# Mutating a minibinder against a bacterial anti-sigma factor antagonist

The target is a bacterial anti-sigma factor antagonist.

Target sequence: MNITIQKSNDMVLVSIEGNIESTTIRPFTDEIENILNYNKNVRIDLAAAHYIDSSGIRALLTLMKKLKENGKTLVIINSSENIKRILQLSSLQEVLKFS

Starting binder sequence: SPKENLKQLERLQKSFPAILETLKEFFKSQGYDDEEVDEYIEKHRKRSIKKIKKYRKKIEKKIKKQ

A model of the two together, with the target as the first chain:
Amino acid sequence: MNITIQKSNDMVLVSIEGNIESTTIRPFTDEIENILNYNKNVRIDLAAAHYIDSSGIRALLTLMKKLKENGKTLVIINSSENIKRILQLSSLQEVLKFS
Amino acid sequence: SPKENLKQLERLQKSFPAILETLKEFFKSQGYDDEEVDEYIEKHRKRSIKKIKKYRKKIEKKIKKQ
Repeated sequence: MNITIQKSNDMVLVSIEGNIESTTIRPFTDEIENILNYNKNVRIDLAAAHYIDSSGIRALLTLMKKLKENGKTLVIINSSENIKRILQLSSLQEVLKFS
Repeated sequence: SPKENLKQLERLQKSFPAILETLKEFFKSQGYDDEEVDEYIEKHRKRSIKKIKKYRKKIEKKIKKQ
């Protein structure tokens, strides 16, 4: 997976390219502490991501929990039809915020 | 394609128990009582299984039409 982080005054944009699964998740999990250290609201852009598994979901929930502990939010944007389907079938739209 | 959609659904079905455990851990970490979490997770599981079964039938119909 490729990960790009763009910072502004108000937020951090994290763009993920490729699949979000146990064999590819390490670049994202390695960045969690850096993302948190910006102390800003976070948006995850999944426009270039096609698949997510339980490891990807765990990583997103971990980041969301840690952001919430600091009064910050996680929002997922630009999910592909495939990722939206996975999240809808898993009923995760009740837990993760999407825009 | 319908065949790719079926492969992805099967991957989801295989990983779904781990997704539920992840959600259970998440809600417990938010301070919800164990009984509330267990009840929510069971309702969540049943709802998702129904959605998955409906979607699988839809894909299988499309494969037969191709």

All structures and outcomes here are computed predictions, not measurements, and real binding may differ.

## I to A at position 19, F to E at position 26, S to T at position 48

With the starting binder as the template, what happens when two hydrophobic residues in its first helix are replaced and a serine in its second gains a methyl group?

Result: The modelled interaction gets far weaker, and the template stays. In the template, I19 rests against the target's S54, I57 and L92, F26 against its M64, K65 and V95, and S48 hydrogen-bonds to its S91 and the backbone of L89 and S90. The mutant cannot be placed reliably on the target. Lost hydrophobic packing is a plausible cause, but no single mutation can be blamed.

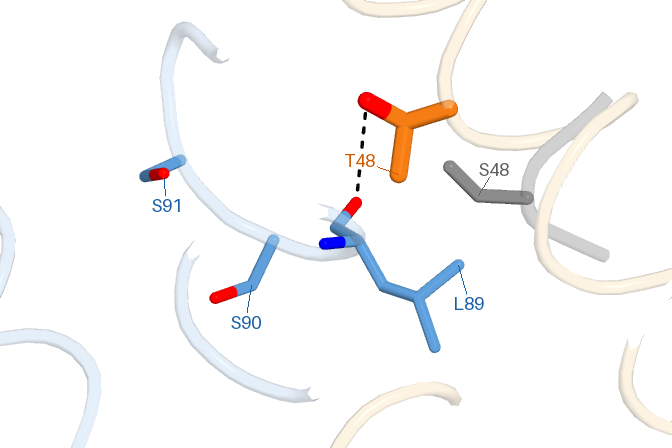
S to T at position 48, with the old side chain in gray, the new one in orange and the target's L89, S90 and S91 in blue. In every panel, a dashed line is a polar contact in that particular model; a bond that most other predictions lack is treated as absent in the text.

## Q to S at position 30

Does a shorter polar side chain matter late in the first helix?

Result: The mutant scores about level with the template and is not kept. Q30 hydrogen-bonds to the target's K68, whereas serine only grazes its K65. That bond seems to add little, as do the contacts of binder Q8 and S29 that also disappear.

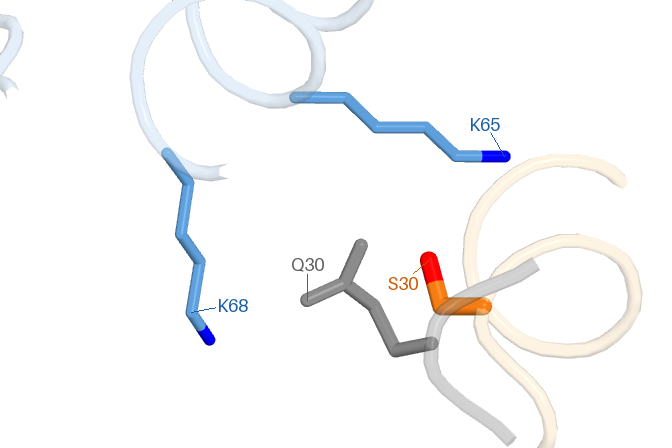
Q to S at position 30, beside the target's K65 and K68.

## Q to M at position 30

What about a long, nonpolar side chain in the same place?

Result: The modelled interaction gets stronger, and this mutant becomes the template. M30 trades the hydrogen bond for packing against the target's K65 and K68. Lysine carries its charge on a long hydrocarbon stem, which probably suits methionine. Elsewhere, binder T22 gains the target's I57, while binder I19 loses its L92, and binder Q8 loses its Y51 and the hydrogen bond to its N82.

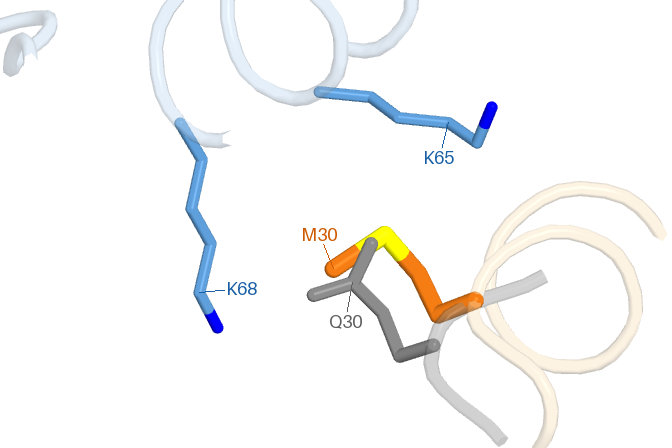
Q to M at position 30, beside the target's K65 and K68.

## N to Q at position 5, Y to L at position 40

How does the binder respond to a longer amide in the first helix and a leucine in the second?

Result: The modelled interaction hardly changes, so the template stands. Either amide at position 5 only brushes the target's R85. Y40 hydrogen-bonds to the target's E94, and leucine finds no lasting partner, which suggests that this bond is dispensable.

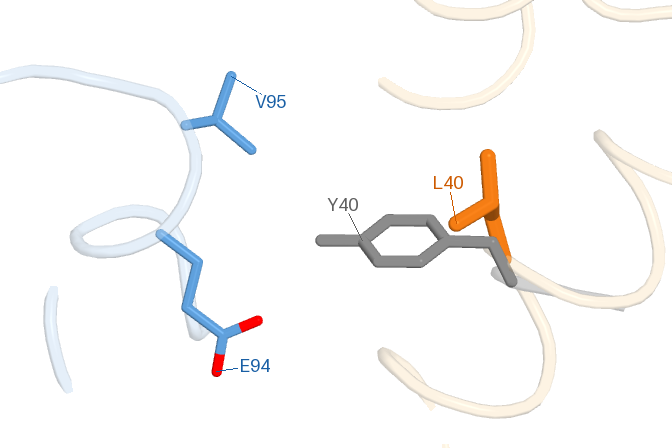
Y to L at position 40, with the target's E94 and V95.

## K to Q at position 3

Does removing a positive charge near the start of the first helix make a difference?

Result: This mutant scores about the same as the template and is set aside. Neither lysine nor glutamine holds a contact with the target, which fits the outcome.

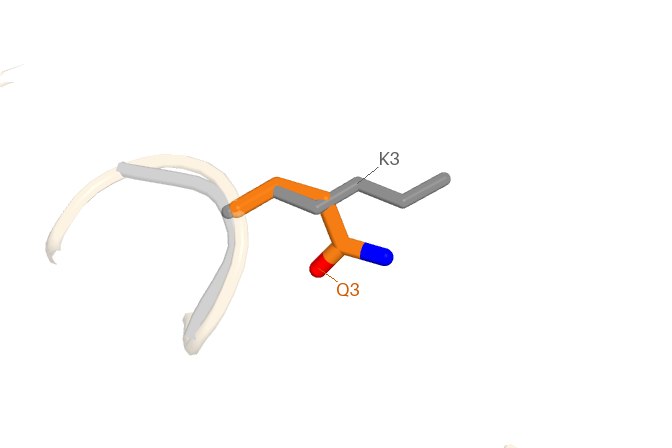
K to Q at position 3, with no target residue near enough to show.

## Q to M at position 8, S to D at position 15

What comes of putting both a methionine and an acid into the first helix?

Result: The mutant scores far above the template and replaces it. Q8 lies against the target's N82, whereas M8 reaches its Y51, R85 and I86, whose ring and hydrocarbon portions suit a flexible, nonpolar chain. S15 only skims the target's Y51, but D15 settles against its S54, hydrogen-bonding to both side chain and backbone. A carboxylate is a good hydrogen-bond acceptor, which may offset the like charge of the target's nearby D53. Binder Y55 loses a hydrogen bond to the target's R85. This mutant alone cannot divide the credit between the mutations.

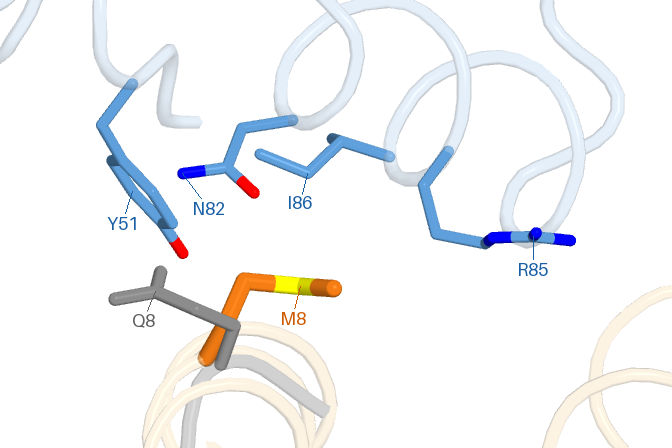
Q to M at position 8, among the target's Y51, N82, R85 and I86.

## K to A at position 62

What if a lysine late in the second helix is trimmed to alanine?

Result: The modelled interaction is essentially unchanged, and K62 stays. Neither residue engages the target in a lasting way, so there is probably little at stake here.

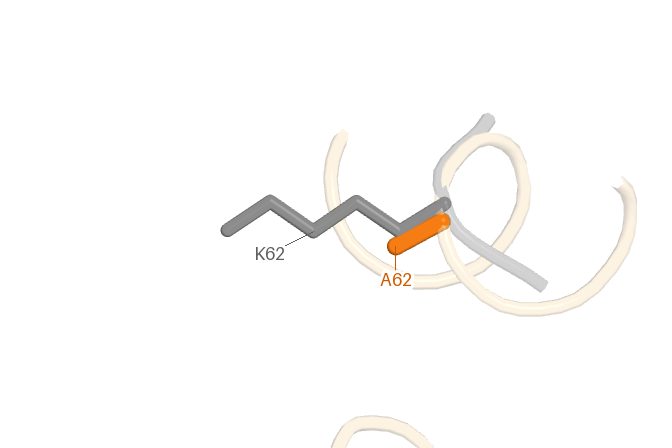
K to A at position 62, with no target residue close enough to appear.

## L to R at position 12, R to L at position 47, I to L at position 52

How does the binder fare with a new arginine in the first helix and two new leucines in the second?

Result: It scores far below the template, and the mutations are dropped. L12 nestles against the target's hydrophobic I86 and L89. Arginine still meets I86 and hydrogen-bonds to its backbone and to target S90, but loses L89, while binder M8 and F16 also lose packing. L47 gives up the salt bridge from R47 to the target's E94, and L52 sits more fully against its L89. A bulky charge may disturb the nonpolar patch, though its effect cannot be separated from the others.

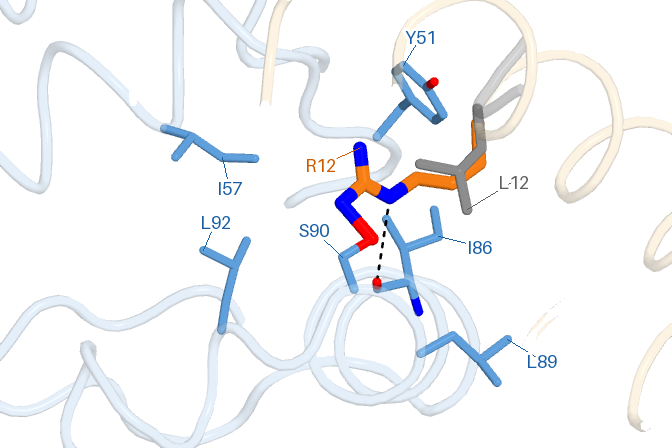
L to R at position 12, with target residues including I86, L89 and S90.

## L to V at position 23

What does a smaller hydrophobic residue do at this point in the first helix?

Result: Mutant and template score about alike, and L23 is retained. Leucine leans on the target's L92 and V95, which valine scarcely reaches, while binder F26 gains contact with the target's K65. Close packing at position 23 appears not to be essential.

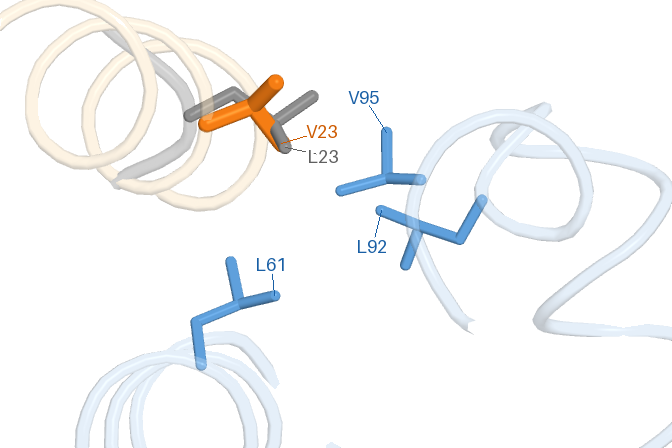
L to V at position 23, near the target's L61, L92 and V95.

## F to L at position 26

One helical turn along, what if an aromatic ring becomes an aliphatic branch?

Result: The modelled interaction gets weaker, so F26 stays. In this template the ring lies against the target's L61, M64 and V95. Leucine keeps L61 and meets target K65 but loses M64 and V95. Binder T22 and F27 also lose the target's I57 and V95, respectively. This patch seems to need the breadth of the ring as well as its hydrophobicity.

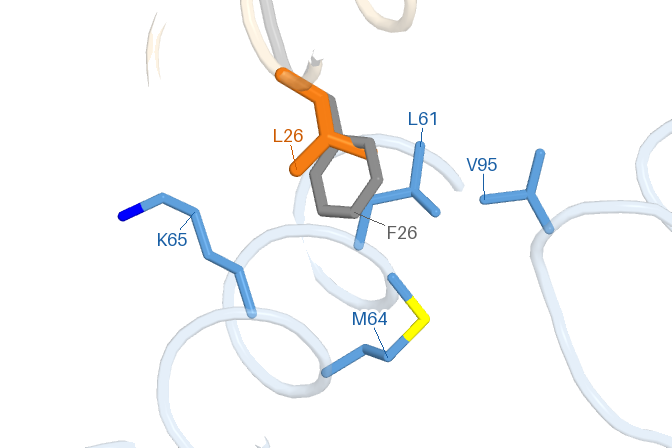
F to L at position 26, with the target's L61, M64, K65 and V95.

## F to N at position 26, R to Y at position 47

What if that ring becomes a small amide while the second helix gains a tyrosine?

Result: The mutant scores far below the template and is discarded. N26 only grazes the target's L61 and K65, giving up the ring's hydrophobic packing. Y47 brushes the target's S91 and cannot replace the salt bridge to its E94. Binder T22, S29 and S48 lose packing too. The outcome fits a need for nonpolar bulk at position 26, but either mutation may contribute.

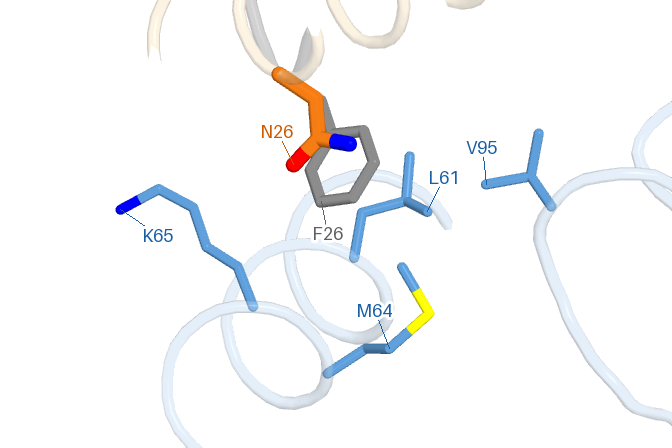
F to N at position 26, with the target's L61, M64, K65 and V95.

## M to Q at position 8, F to L at position 26

How does leucine at position 26 behave when position 8 returns to its original glutamine?

Result: The modelled interaction becomes much weaker, and the template is unchanged. Q8 hydrogen-bonds to the target's N82 in place of methionine's packing against its Y51, R85 and I86. L26 again misses the target's M64 and V95. The drop is larger than with L26 alone, which suggests that M8 contributes in its own right.

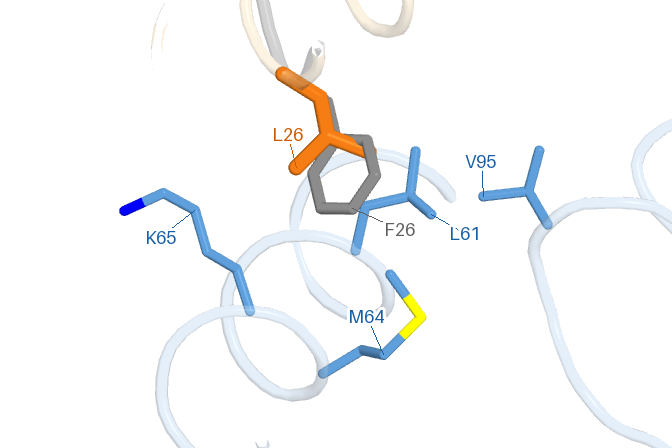
F to L at position 26 in this double mutant, beside the target's L61, M64, K65 and V95.

## R to Q at position 11

What follows when an arginine in the first helix becomes a neutral amide?

Result: This mutant scores below the template, so R11 remains. Arginine forms a salt bridge with the target's E21 and lies along its Y51. Glutamine keeps only the Y51 contact, pointing to the lost charge pair as the likely cost.

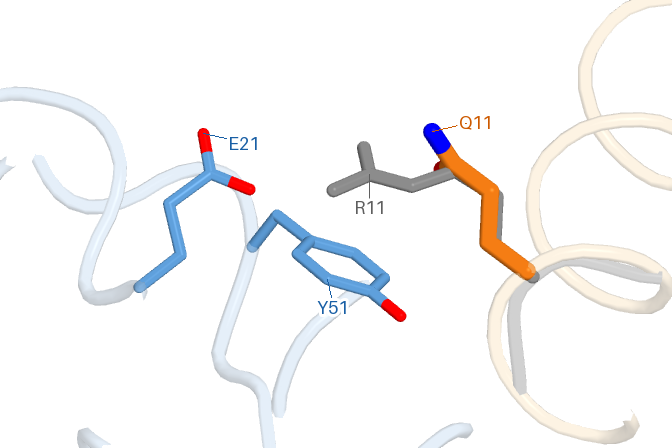
R to Q at position 11, with the target's E21 and Y51.

## K to T at position 51

And if a lysine in the second helix becomes a short, branched threonine?

Result: The modelled interaction weakens, and K51 is kept. Lysine lies across the target's L89 and hydrogen-bonds to its S91 and Q88 backbone. Threonine retains only L89, probably for lack of reach. Other contacts shift both ways: binder R47 loses its salt bridge to target E94, for example, while binder H44 and Y55 gain hydrogen bonds. Part of the cost may therefore be indirect.

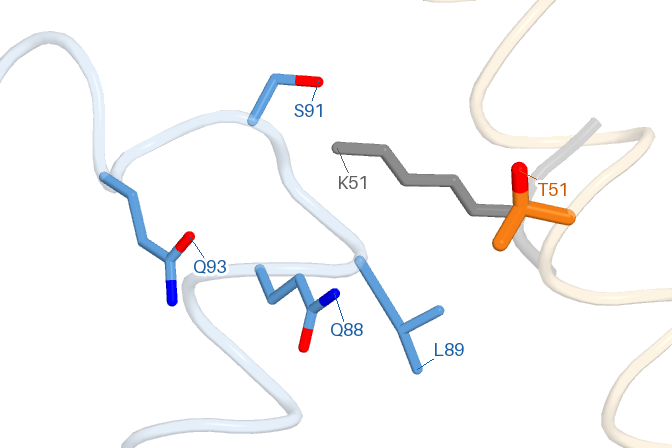
K to T at position 51, near the target's Q88, L89, S91 and Q93.

## R to E at position 11, I to L at position 52

What is the effect of reversing a charge in the first helix while swapping isomers in the second?

Result: The mutant falls far below the template and is not carried forward. E11 loses the salt bridge to the target's E21 and hardly meets its Y51, which binder M8 also loses. L52 fits more closely against the target's L89 than isoleucine does. Repulsion between the acids could explain a larger drop than with glutamine at position 11, although an effect of L52 cannot be excluded.

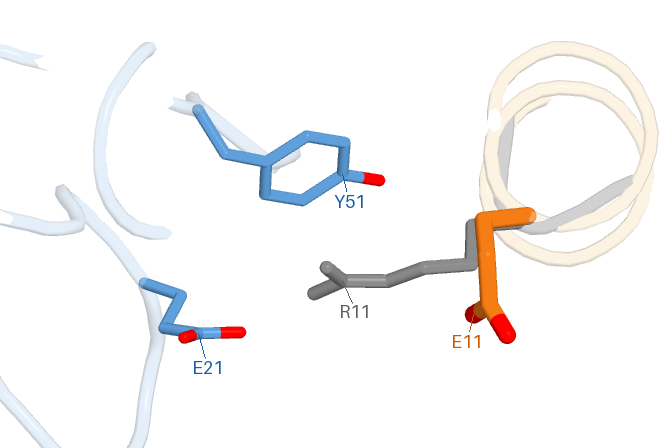
R to E at position 11, with the target's E21 and Y51.

## R to Y at position 11, D to A at position 15

What happens when two charged residues of the first helix give way to a ring and a methyl group?

Result: The modelled interaction gets far weaker, leaving the template in place. Y11 keeps contact with the target's Y51 but has no salt bridge to its E21. A15 loses all of aspartate's contacts with the target's S54. Any relief from the charge of target D53 seems too small to cover these losses, whose separate costs are unknown.

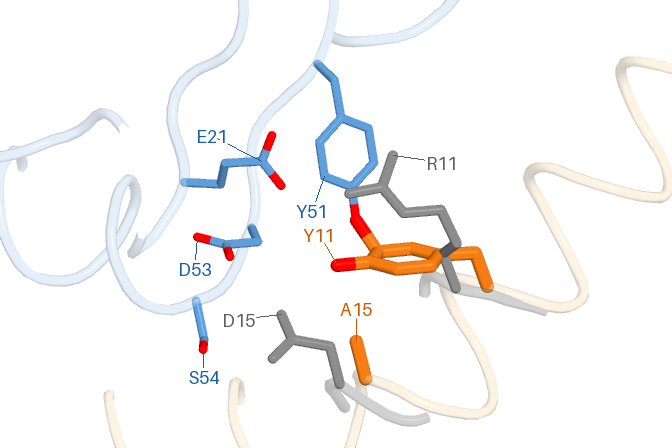
D to A at position 15 and R to Y at position 11, with the target's E21, Y51, D53 and S54.

## K to Q at position 3, T to V at position 22, H to V at position 44

How does glutamine at position 3 fare alongside a new valine in each helix?

Result: The mutant scores above the template and takes its place. Q3 still has no lasting target contact and made no clear difference alone, so the valines are the likelier cause. V22 replaces threonine's hydroxyl with a methyl, keeping the target's I57 and R58 and adding its S54. H44 hydrogen-bonds to the target's S90 backbone and rests on its S91, whereas V44 only skims them. Binder I52 gains packing against target L89, while binder L23 loses target V95 and binder S48 loses target S90. Better nonpolar packing at position 22 is a plausible reason, but neither valine is tested alone.

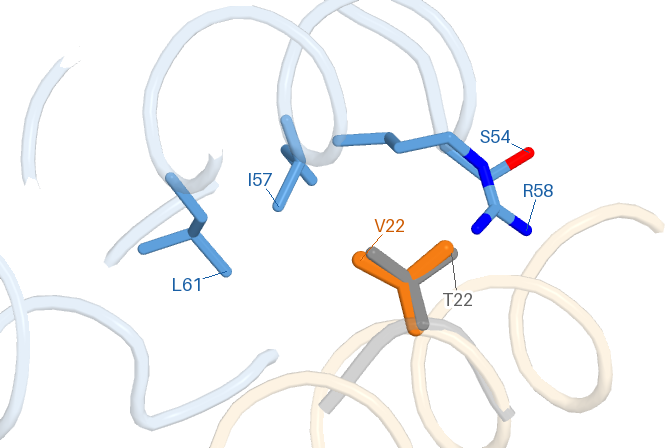
T to V at position 22, among the target's S54, I57, R58 and L61.

## L to V at position 23, alongside V22

Does valine at position 23 behave differently in this template?

Result: Again the modelled interaction holds about steady, and L23 stays. Leucine rests on the target's L92, while valine only brushes its L92 and V95. Binder I19 picks up contact with target L92, which may compensate.

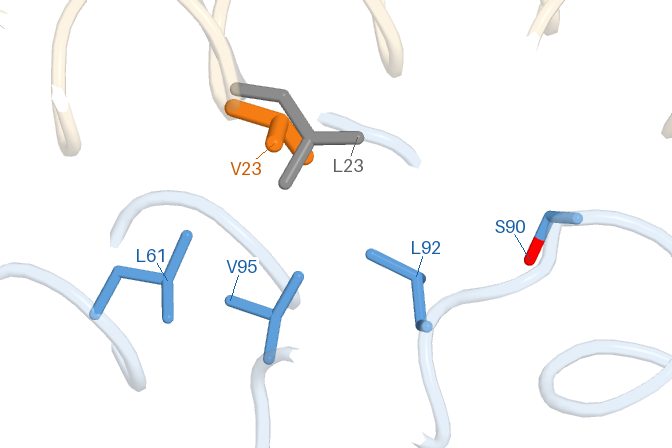
L to V at position 23, near the target's L61, S90, L92 and V95.

## What does this target want from a binder?

The best design overall carries K to Q at position 3, Q to M at position 8, S to D at position 15, T to V at position 22, Q to M at position 30 and H to V at position 44. Its modelled interaction is far stronger than that of the starting binder, and its interface is predicted with confidence.

Final binder sequence: SPQENLKMLERLQKDFPAILEVLKEFFKSMGYDDEEVDEYIEKVRKRSIKKIKKYRKKIEKKIKKQ

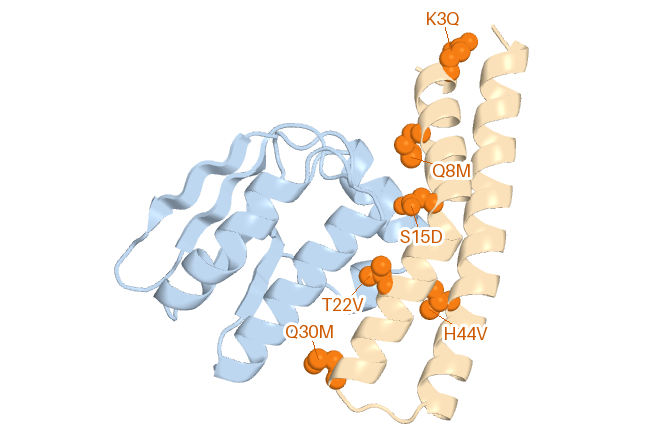
The whole final complex, with the target in pale blue, the binder in pale orange and the side chains that differ from the start as orange spheres.

The predictions favor a largely nonpolar face along the binder's first helix. M8 and L12 cover the target's Y51, R85, I86 and L89, while I19 and V22 meet its S54 and I57. Position 26 does best with a broad aromatic ring against the target's L61, M64 and V95, and position 30 with a long nonpolar chain along its K65 and K68.

Among polar contacts, they favor a positive charge at position 11 for the target's E21 and a long lysine at position 51 reaching its Q88 backbone. A hydrogen-bond acceptor at position 15 for the target's S54, arginine at 47 for its E94 and serine at 48 for its L89 backbone and S91 also look worth keeping, though that evidence comes only from combined mutations.

Binder positions 3, 5, 23, 40 and 62 tolerate the substitutions tried. The predictions argue against shrinking F26 or K51, returning M8 to glutamine, and removing or reversing the charge of R11. Less certainly, they also disfavor a charge at position 12, a polar residue at position 26 and alanine at position 15 or 19.